# Mutating a minibinder against a ricin B lectin domain

The site posed a problem of mixed chemistry. Acidic side chains lay close to an arginine, aromatic rings sat among polar loops, and a helix offered a largely nonpolar surface. A binder had to cover the nonpolar parts while compensating polar groups for the water it displaced.

The target was a ricin B lectin domain-containing protein from Powellomycetaceae, and the binder was a 78-residue minibinder. All structures were predicted, and binding outcomes were computed from them rather than measured.

Target sequence: MFFAKFATATLLAVSANAAVTVSLKNSFGKCLDIPYDGQEQGQALQVYDCNGGDSQQWTIGDGTTFRVTSSSGLCLDTRGNGAGETPADLWECNNSAGQLWHWAGHSLVNSYDYCLDTRGNTGDSGAPVDLWECNGTGGQGWYY

Starting binder sequence: MASESIEELIRKGKFIETKYRLLPVEVDGKLYYVLIEWRIYEVYDPSRGWYIDIVEEVPLALVEPEEVSEYARRYVGR

Structure prediction before any mutation:
């Protein structure tokens, strides 16, 4: 039956959004940042004054679920499963739920269903970025 | 260092659950939603020393915004 193949192919073809390279600002105007541009596996992330530098350059992959990669090609990653203020870090890209993101409004949600979160819901430079229950706060709003 | 394909990880993994998601997609400037079946497996990651979840995505339908409530009730449980 030719129709089933056509319908499946059409559905797959429409799922892609184009990749884009951006800075990601939280609702307080601070950028997702790699401290001291230390682009190494396990590097914890923060928000910091937006500076246009490599430490704040993020590529959002194509598709409805996507990876987010740093300027050196490491992935935005969840240390563990996202529960209990699990830190966000950089790690070698893999197929884990902690590295697959989607948009829910202006929140970035990993595939464990936790939101990328500014600890303390603050605009303080140096505040850690972690995973937390999605709560609609400014610390979980990400814009570009 | 892990370069294992999702198929290899699924074979090693323990099936956990199936979830349904409605995620927005833009097609030729118009908003749609994709109904996606997520099949979730748990796999040990020796590089990190803990278990991780692997998500296998199966797109099922392209949904117009007007129909989202019906699909949400049927597949996502409101």
């Amino acid at each position: 039956m030719f129709f089933a193949k056509f319908a499946t192919a059409t559905l797959l073809a429409v799922s892609a959004n184009a990749a884009v390279t951006v800075s990601l600002k939280n609702s307080f105007g601070k950028c997702l940042d790699i401290p001291y541009d230390g682009q190494e596996q396990g590097q914890a992330l923060q928000v910091y004054d937006c500076n246009g530098g490599d430490s704040q350059q993020w590529t959002i992959g194509d598709g409805t679920t996507f990876r987010v990669t740093s300027s050196s090609g490491l992935c935005l990653d969840t240390r563990g499963n996202g529960a209990g203020e699990t830190p966000a870090d950089l790690w070698e890209c893999n197929n884990s739920a902690g590295q697959l993101w989607h948009w829910a409004g202006h929140s970035l949600v990993n595939s464990y269903d936790y939101c990328l979160d500014t600890r303390g819901n603050t605009g303080d430079s140096g505040a850690p970025v972690d995973l937390w229950e999605c709560n609609g706060t400014g610390g979980q709003g990400w814009y570009y | 260092m892990a370069s294992e394909s999702i198929e290899e990880l699924i074979r090693k993994g323990k099936f956990i659950e199936t979830k349904y998601r409605l995620l927005p997609v833009e097609v030729d400037g118009k908003l749609y939603y994709v109904l996606i079946e997520w099949r979730i497996y748990e796999v040990y990651d020796p590089s990190r020393g803990w278990y991780i979840d692997i998500v296998e995505e199966v797109p099922l339908a392209l949904v117009e915004p007007e129909e989202v409530s019906e699909y949400a009730r049927r597949y996502v449980g409101r």

Each mutant was compared with the parent sequence, meaning the best design up to that point.

## R48M

Binder Arg48, in a loop, formed salt bridges with target Asp77 and Asp89 and lay against Trp91, close to the like charge of Arg79. On this prediction, R48M would make binding far weaker. The mutant had no reliable placement on the target. Methionine kept a long side chain but could not pair with the aspartates, which probably outweighed any relief from repulsion.

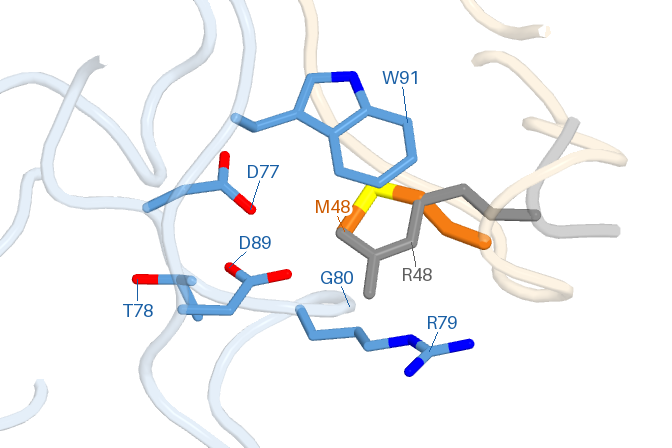
R48M, with the old side chain in gray, the new one in orange and target residues including Asp77, Arg79, Asp89 and Trp91 in blue. These views use one predicted model apiece and draw its polar contacts as dashes; the text follows the consensus of the predictions, so the two can differ.

## P24Q

Pro24, in the binder's first strand, only grazed target Thr64. When P24Q was put into the binder, predicted affinity rose, and the mutation was carried forward. Gln24 brushed target Asn17, Thr64, Trp103 and Gly105. Binder Trp38 gained contact with target His102, and binder Arg48 was no longer close to target Arg79. Replacing proline restored a backbone NH and may have let the strand settle better.

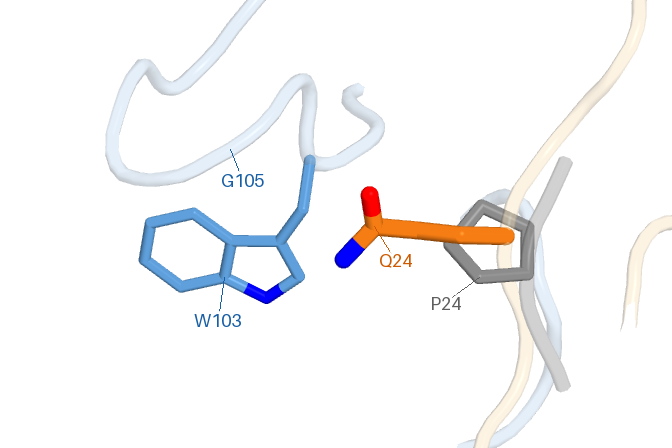
P24Q beside target Trp103 and Gly105.

## W50Y and I54S

In the binder's third strand, Trp50 rested on target Arg79 and Gly80, and Ile54 on target Asn95. Following W50Y and I54S, the complex showed severely impaired predicted binding. No dependable arrangement emerged. Both mutations reduced nonpolar surface, a plausible cause, but their effects could not be separated.

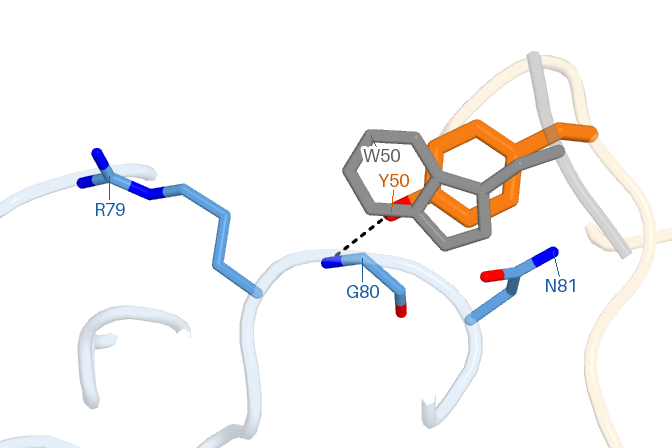
W50Y beside target Arg79, Gly80 and Asn81.

## W50M

Here only binder Trp50 changed, giving up the ring that covered target Arg79 and Gly80. By this calculation, W50M would weaken binding greatly. Met50 hardly reached target Gly80, and binder Ala2 left target Glu92, although binder Val55 picked up target Leu100. A flexible chain was apparently a poor substitute for the broad indole face.

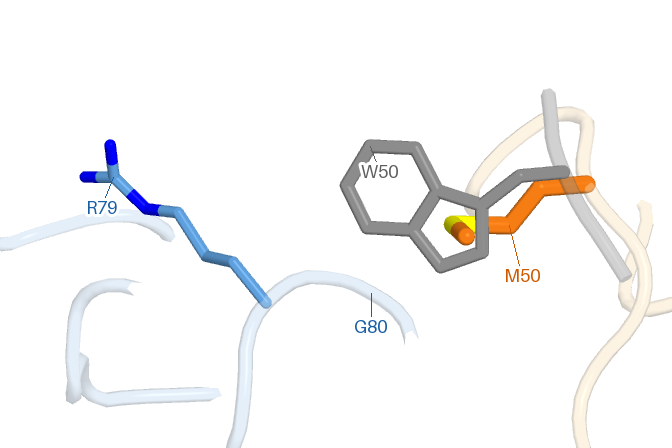
W50M beside target Arg79 and Gly80.

## D53Q

Asp53, in the binder's third strand, made backbone hydrogen bonds with target Ala97 and Tyr112 and leaned on that tyrosine. With D53Q in the binder, predicted affinity roughly held, and the parent sequence was retained. Gln53 preserved all these contacts, probably because they relied more on the main chain than on side-chain charge.

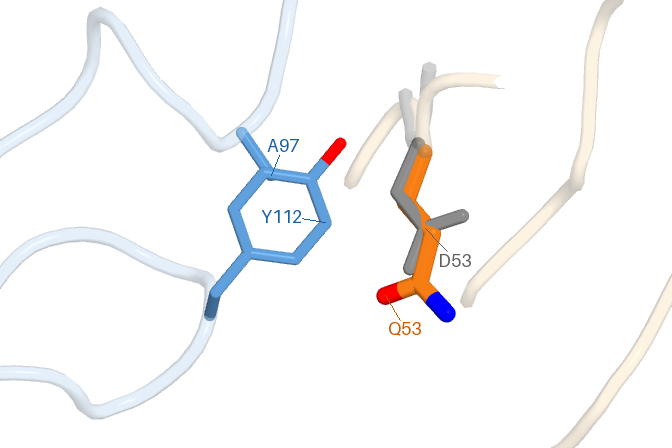
D53Q beside target Ala97 and Tyr112.

## I6L and I52V

Ile6, in the binder's first helix, skimmed target Asn95, while Ile52 in its third strand sat against target Ser96. Following I6L and I52V, the modelled complex showed improved binding, and both mutations entered the parent sequence.

The new residues kept the old contacts. Elsewhere, binder Met1 met target Asn94, binder Gln24 hydrogen-bonded to the backbone of target Gly105, and binder Arg48 again approached target Arg79. A small adjustment in fit may have helped, but neither mutation could be credited alone.

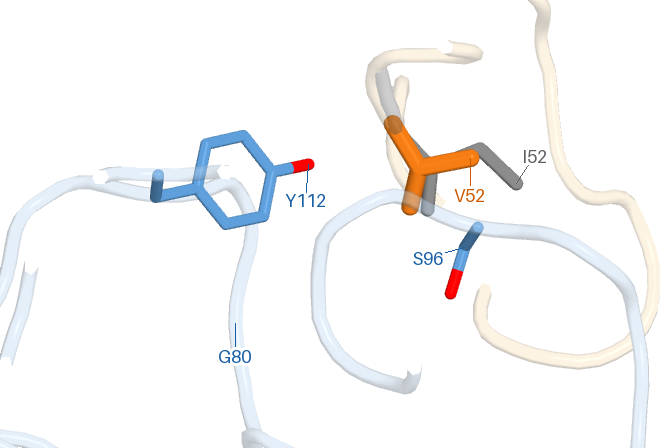
I52V beside target Gly80, Ser96 and Tyr112.

## Q24M and V52W

Binder Gln24 now lay against target Trp103 and bonded to the Gly105 backbone, while binder Val52 contacted target Ser96. On this prediction, Q24M with V52W would make binding much weaker. The binder's position became uncertain. Methionine lacked the hydrogen-bonding amide and tryptophan may have been too bulky, so either could have been responsible.

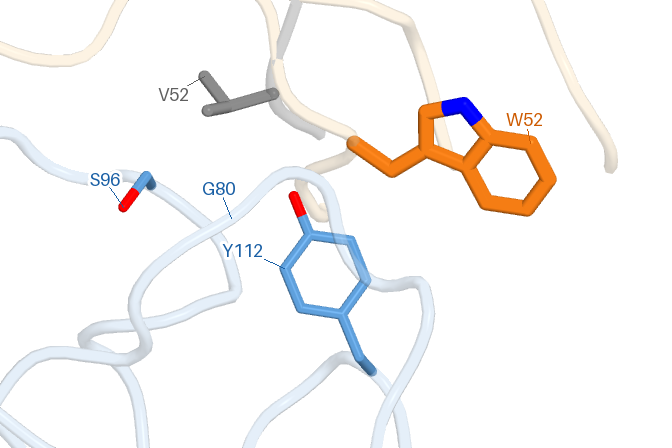
V52W laid onto the parent's pose, beside target Gly80, Ser96 and Tyr112.

## W38F and W50Q

Trp38, in the binder's second strand, contacted target His102 and Ser111. Binder Trp50 covered target Arg79, Gly80 and Asn81 and hydrogen-bonded to the Gly80 backbone. When W38F and W50Q were introduced, computed affinity fell sharply.

Phe38 met target Thr65 instead, and Gln50 kept only the packing and hydrogen bond with Gly80. Binder Gln24 lost its hold on target Trp103 and Gly105, while binder Val55 gained target Leu100. The smaller side chains probably left too much of the site uncovered.

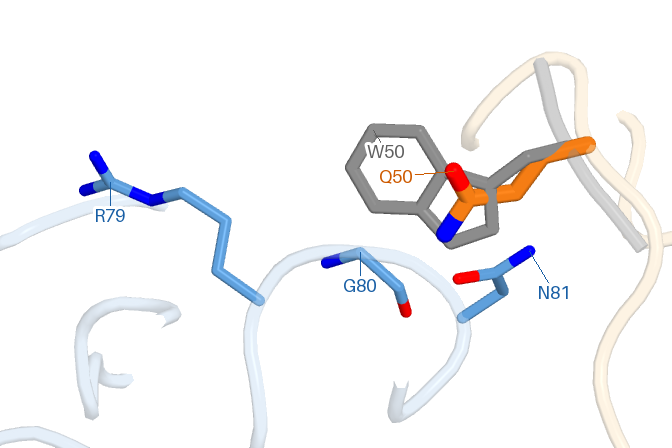
W50Q beside target Arg79, Gly80 and Asn81.

## S5V

Ser5, in the loop before the binder's first helix, made only glancing contact with target Asn95. Following S5V, predicted binding was badly impaired. No trustworthy complex resulted, and the contacts did not explain why. Serine often caps the start of a helix, so an effect on the binder's own fold was one possibility.

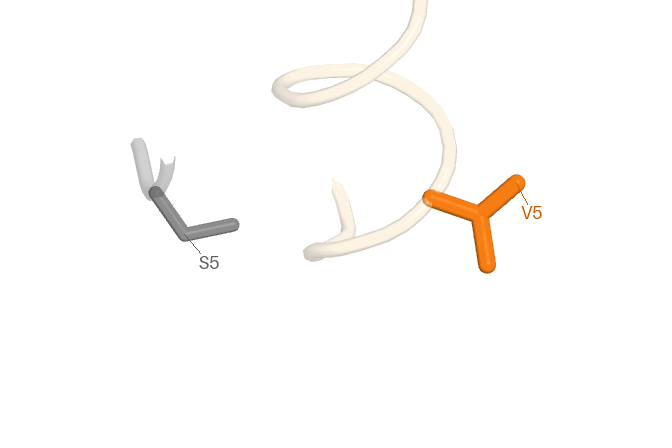
S5V laid onto the parent's pose, with no target residue near enough to draw.

## V25A

Val25, in the binder's first strand, pressed against target Thr64. According to the prediction, V25A would make binding stronger, so it joined the parent sequence. Ala25 lightly touched target Leu12, Ala16, Asn17 and Thr64. Binder Gln24 gained a backbone hydrogen bond to target Asn17, while binder Val55 lost target Ala97. The smaller side chain may have let the strand and the Asn17 loop draw together.

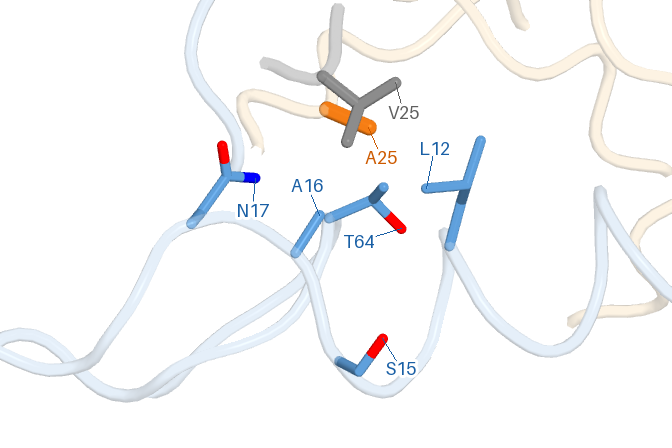
V25A among target Leu12, Ser15, Ala16, Asn17 and Thr64.

## V34A and V52K

Val34, in the binder's second strand, lay against Ala9 and Leu12 of the target helix, and binder Val52 against target Ser96. With V34A and V52K in place, expected affinity dropped steeply. The mutant could not be positioned reliably. Lost nonpolar contact and a long, charged lysine in a confined spot were both plausible causes.

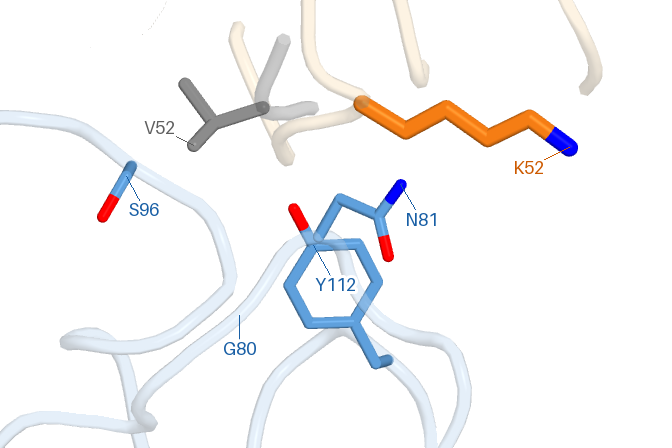
V52K laid onto the parent's pose, beside target Gly80, Asn81, Ser96 and Tyr112.

## Q24P and A25V

These mutations restored the starting residues at both positions. Binder Gln24 had engaged target Asn17, Trp103 and Gly105, while binder Ala25 made only light contacts. Following Q24P and A25V, the complex showed impaired binding in the prediction.

Pro24 made neither of the glutamine's hydrogen bonds, and Val25 returned to target Thr64. Despite packing gains at binder Val55 and Pro59, binder Glu26 lost its backbone pairing with target Asn17, and binder Tyr32 and Val34 lost contacts on the target helix. This supported the idea that the starting residues hindered a close fit along the first strand.

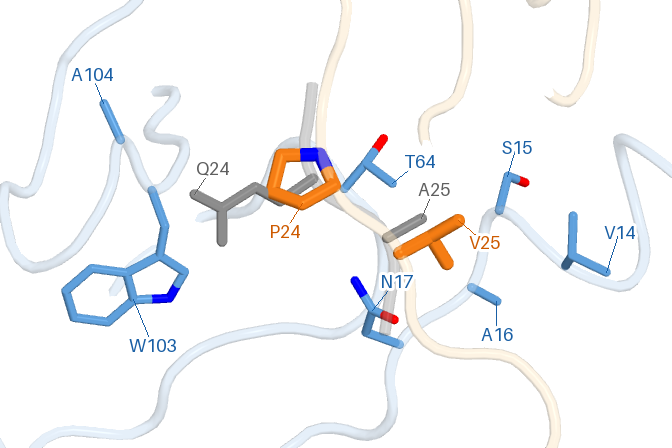
Q24P and A25V near target residues including Asn17, Thr64 and Trp103.

## R48E

This mutation reversed the charge of binder Arg48, the partner of target Asp77 and Asp89. When R48E was put into the binder, predicted affinity fell a long way. No convincing bound arrangement remained. Glutamate might have complemented target Arg79, but repulsion from the aspartates probably dominated.

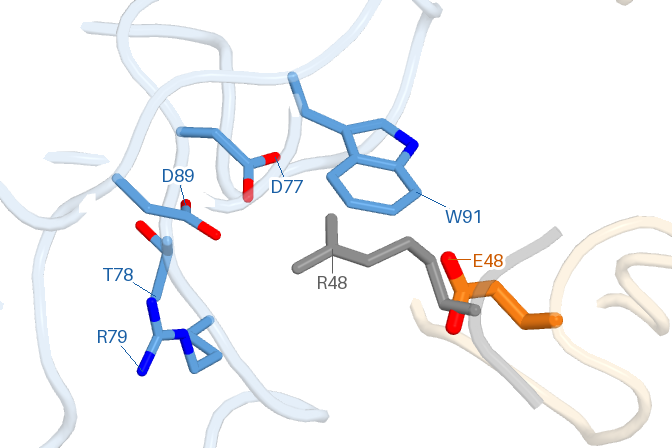
R48E laid onto the parent's pose, near target Asp77, Arg79, Asp89 and Trp91.

## R48F

Binder Arg48, which touched target Trp91 as well as the aspartates, was exchanged for an aromatic residue. Following R48F, computed binding was greatly impaired. Again the binder lacked a reliable position. Methionine, glutamate and phenylalanine had all fared badly here, suggesting that neither packing nor an acidic group could replace the salt bridges.

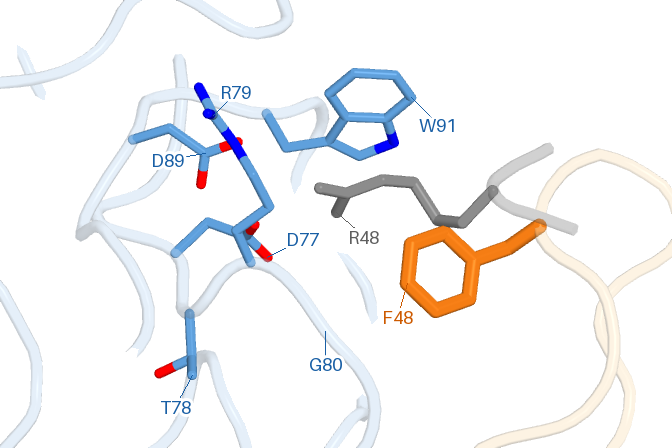
R48F laid onto the parent's pose, near target Asp77, Arg79, Asp89 and Trp91.

## P59F

Pro59, in the binder's third strand, sat against Ala9, Thr10 and Ala13 of the target helix. On this prediction, P59F would make binding weaker. Phe59 kept Thr10 and Ala13 but lost Ala9. Binder Gln24 lost its backbone bond to target Asn17, although binder Val55 regained target Ala97. The larger ring may have nudged the helix and the loop after it.

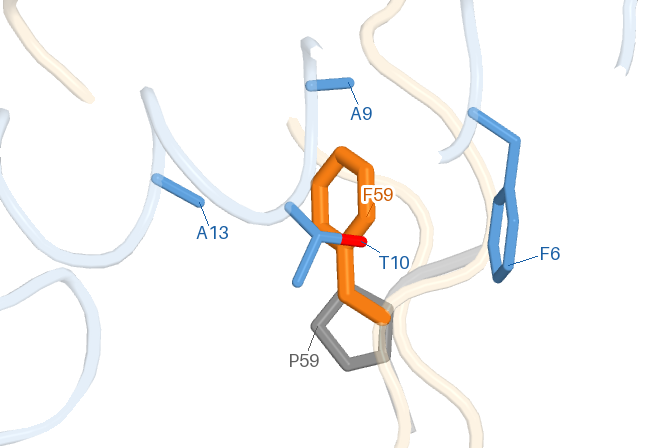
P59F beside target Phe6, Ala9, Thr10 and Ala13.

## R21V

Arg21, in the binder's first strand, formed a salt bridge with target Asp113. With R21V in the binder, modelled affinity fell. Val21 found no lasting partner, binder Leu6 lost target Asn95, and binder Val34 traded target Ala9 for Thr64. The missing salt bridge was the likeliest cause, perhaps cushioned by binder Lys19, which also paired with Asp113.

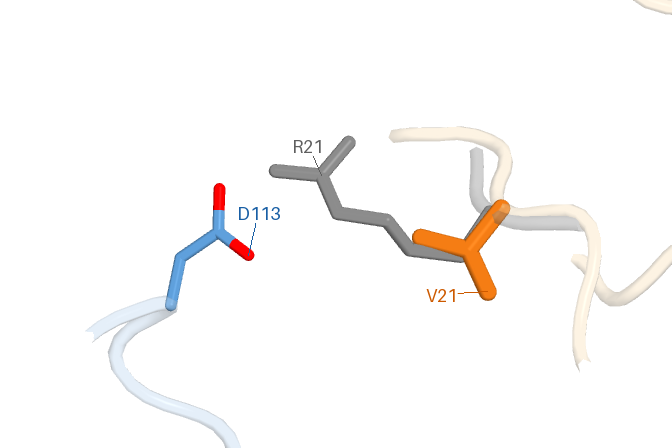
R21V beside target Asp113.

## L23F

Leu23, in the binder's first strand, rested on target Thr64 and His102. Following L23F, the complex showed poorer predicted binding. Phe23 kept both partners and added target Thr65, but the binder shifted. Its Pro59 gained target Leu11, while its Lys19 lost the salt bridge to target Asp113, and its Glu4 and Gln24 lost backbone bonds to target Asn95 and Asn17, respectively. Accommodating the ring seemed to cost polar contacts across the interface.

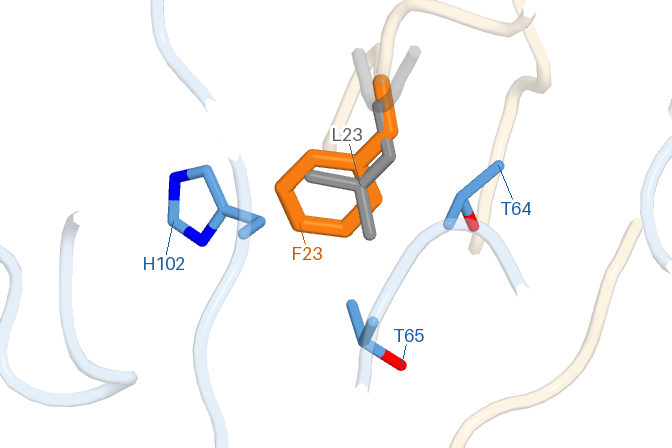
L23F beside target Thr64, Thr65 and His102.

## I54T and E57Q

In the binder's third strand, Ile54 contacted target Asn95, and Glu57 both touched and hydrogen-bonded to target Thr65. When I54T and E57Q were introduced, predicted affinity fell heavily. No credible placement was found. Both mutants with a small polar residue at position 54 had done poorly, hinting at a need for nonpolar bulk, but each carried a second mutation.

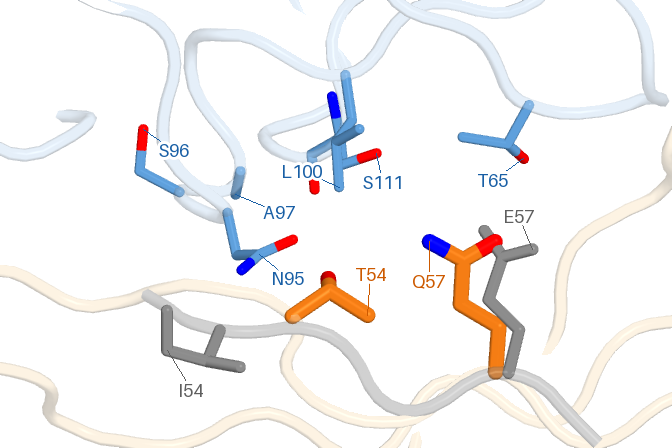
I54T and E57Q laid onto the parent's pose, near target residues including Thr65, Asn95 and Ala97.

## W50Q

Binder Trp50, which spanned target Arg79 to Asn81 and bonded to the Gly80 backbone, became glutamine with no accompanying mutation. By this prediction, W50Q would make binding weaker. Gln50 merely grazed Gly80, and binder Arg48 no longer lay close to target Arg79. Lost coverage of the loop probably outweighed any reduced repulsion. The penalty was milder than when W38F was included, suggesting that binder Trp38 mattered too, although the parent sequences differed.

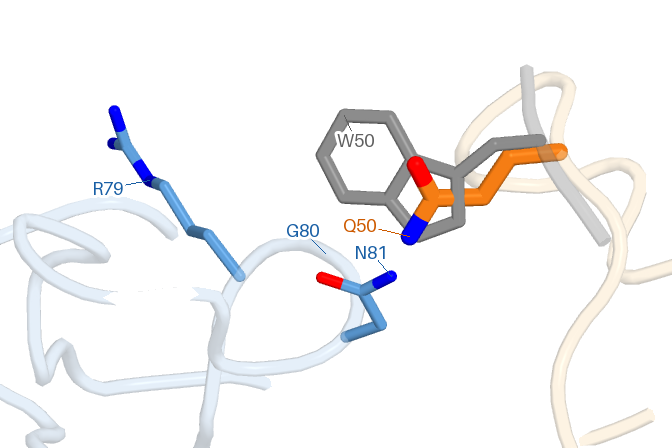
W50Q near target Arg79, Gly80 and Asn81.

## The design with I6L, P24Q, V25A and I52V

The best design carried these four mutations. It was predicted to bind far better than the starting sequence, and its interface was modelled with confidence.

Final binder sequence: MASESLEELIRKGKFIETKYRLLQAEVDGKLYYVLIEWRIYEVYDPSRGWYVDIVEEVPLALVEPEEVSEYARRYVGR

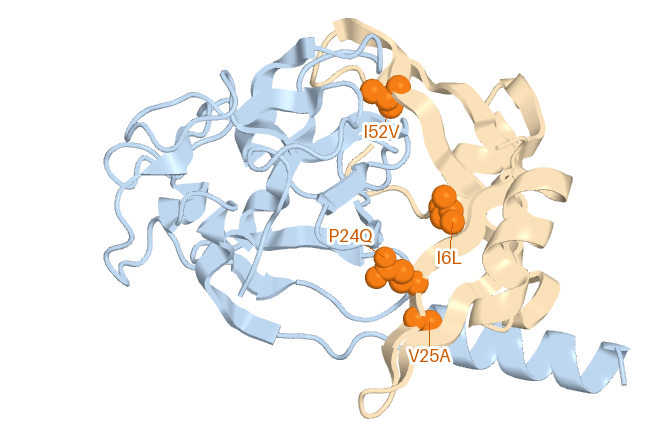
The whole final complex, with the target pale blue, the binder pale orange and the side chains changed by I6L, P24Q, V25A and I52V as orange spheres.

## What this target wanted from a binder

The predictions favored positive charge opposite the target's aspartates: binder Arg48 at target Asp77 and Asp89, and binder Arg21, alongside Lys19, at target Asp113. They also favored a broad tryptophan at binder position 50, over the target loop from Arg79 to Asn81. Every replacement tried at positions 21, 48 and 50 lowered predicted affinity.

Along the binder's first strand, they preferred leucine at 23, glutamine at 24 and a small alanine at 25, a combination that came with backbone hydrogen bonds to target Asn17. Leucine at 6 and valine at 52 were favored as a pair. Position 53, which bonded through its backbone, accepted aspartate or glutamine. Binder Val34, Trp38, Ile54 and Glu57 looked worth keeping, though they were changed only in double mutants.

The predictions argued against proline at binder position 24, phenylalanine at 23 or 59, valine in place of Ser5 and, less certainly, bulky or charged residues at 52. Overall, they favored keeping the charged and aromatic anchors and surrounding them with side chains compact enough to let the backbones meet.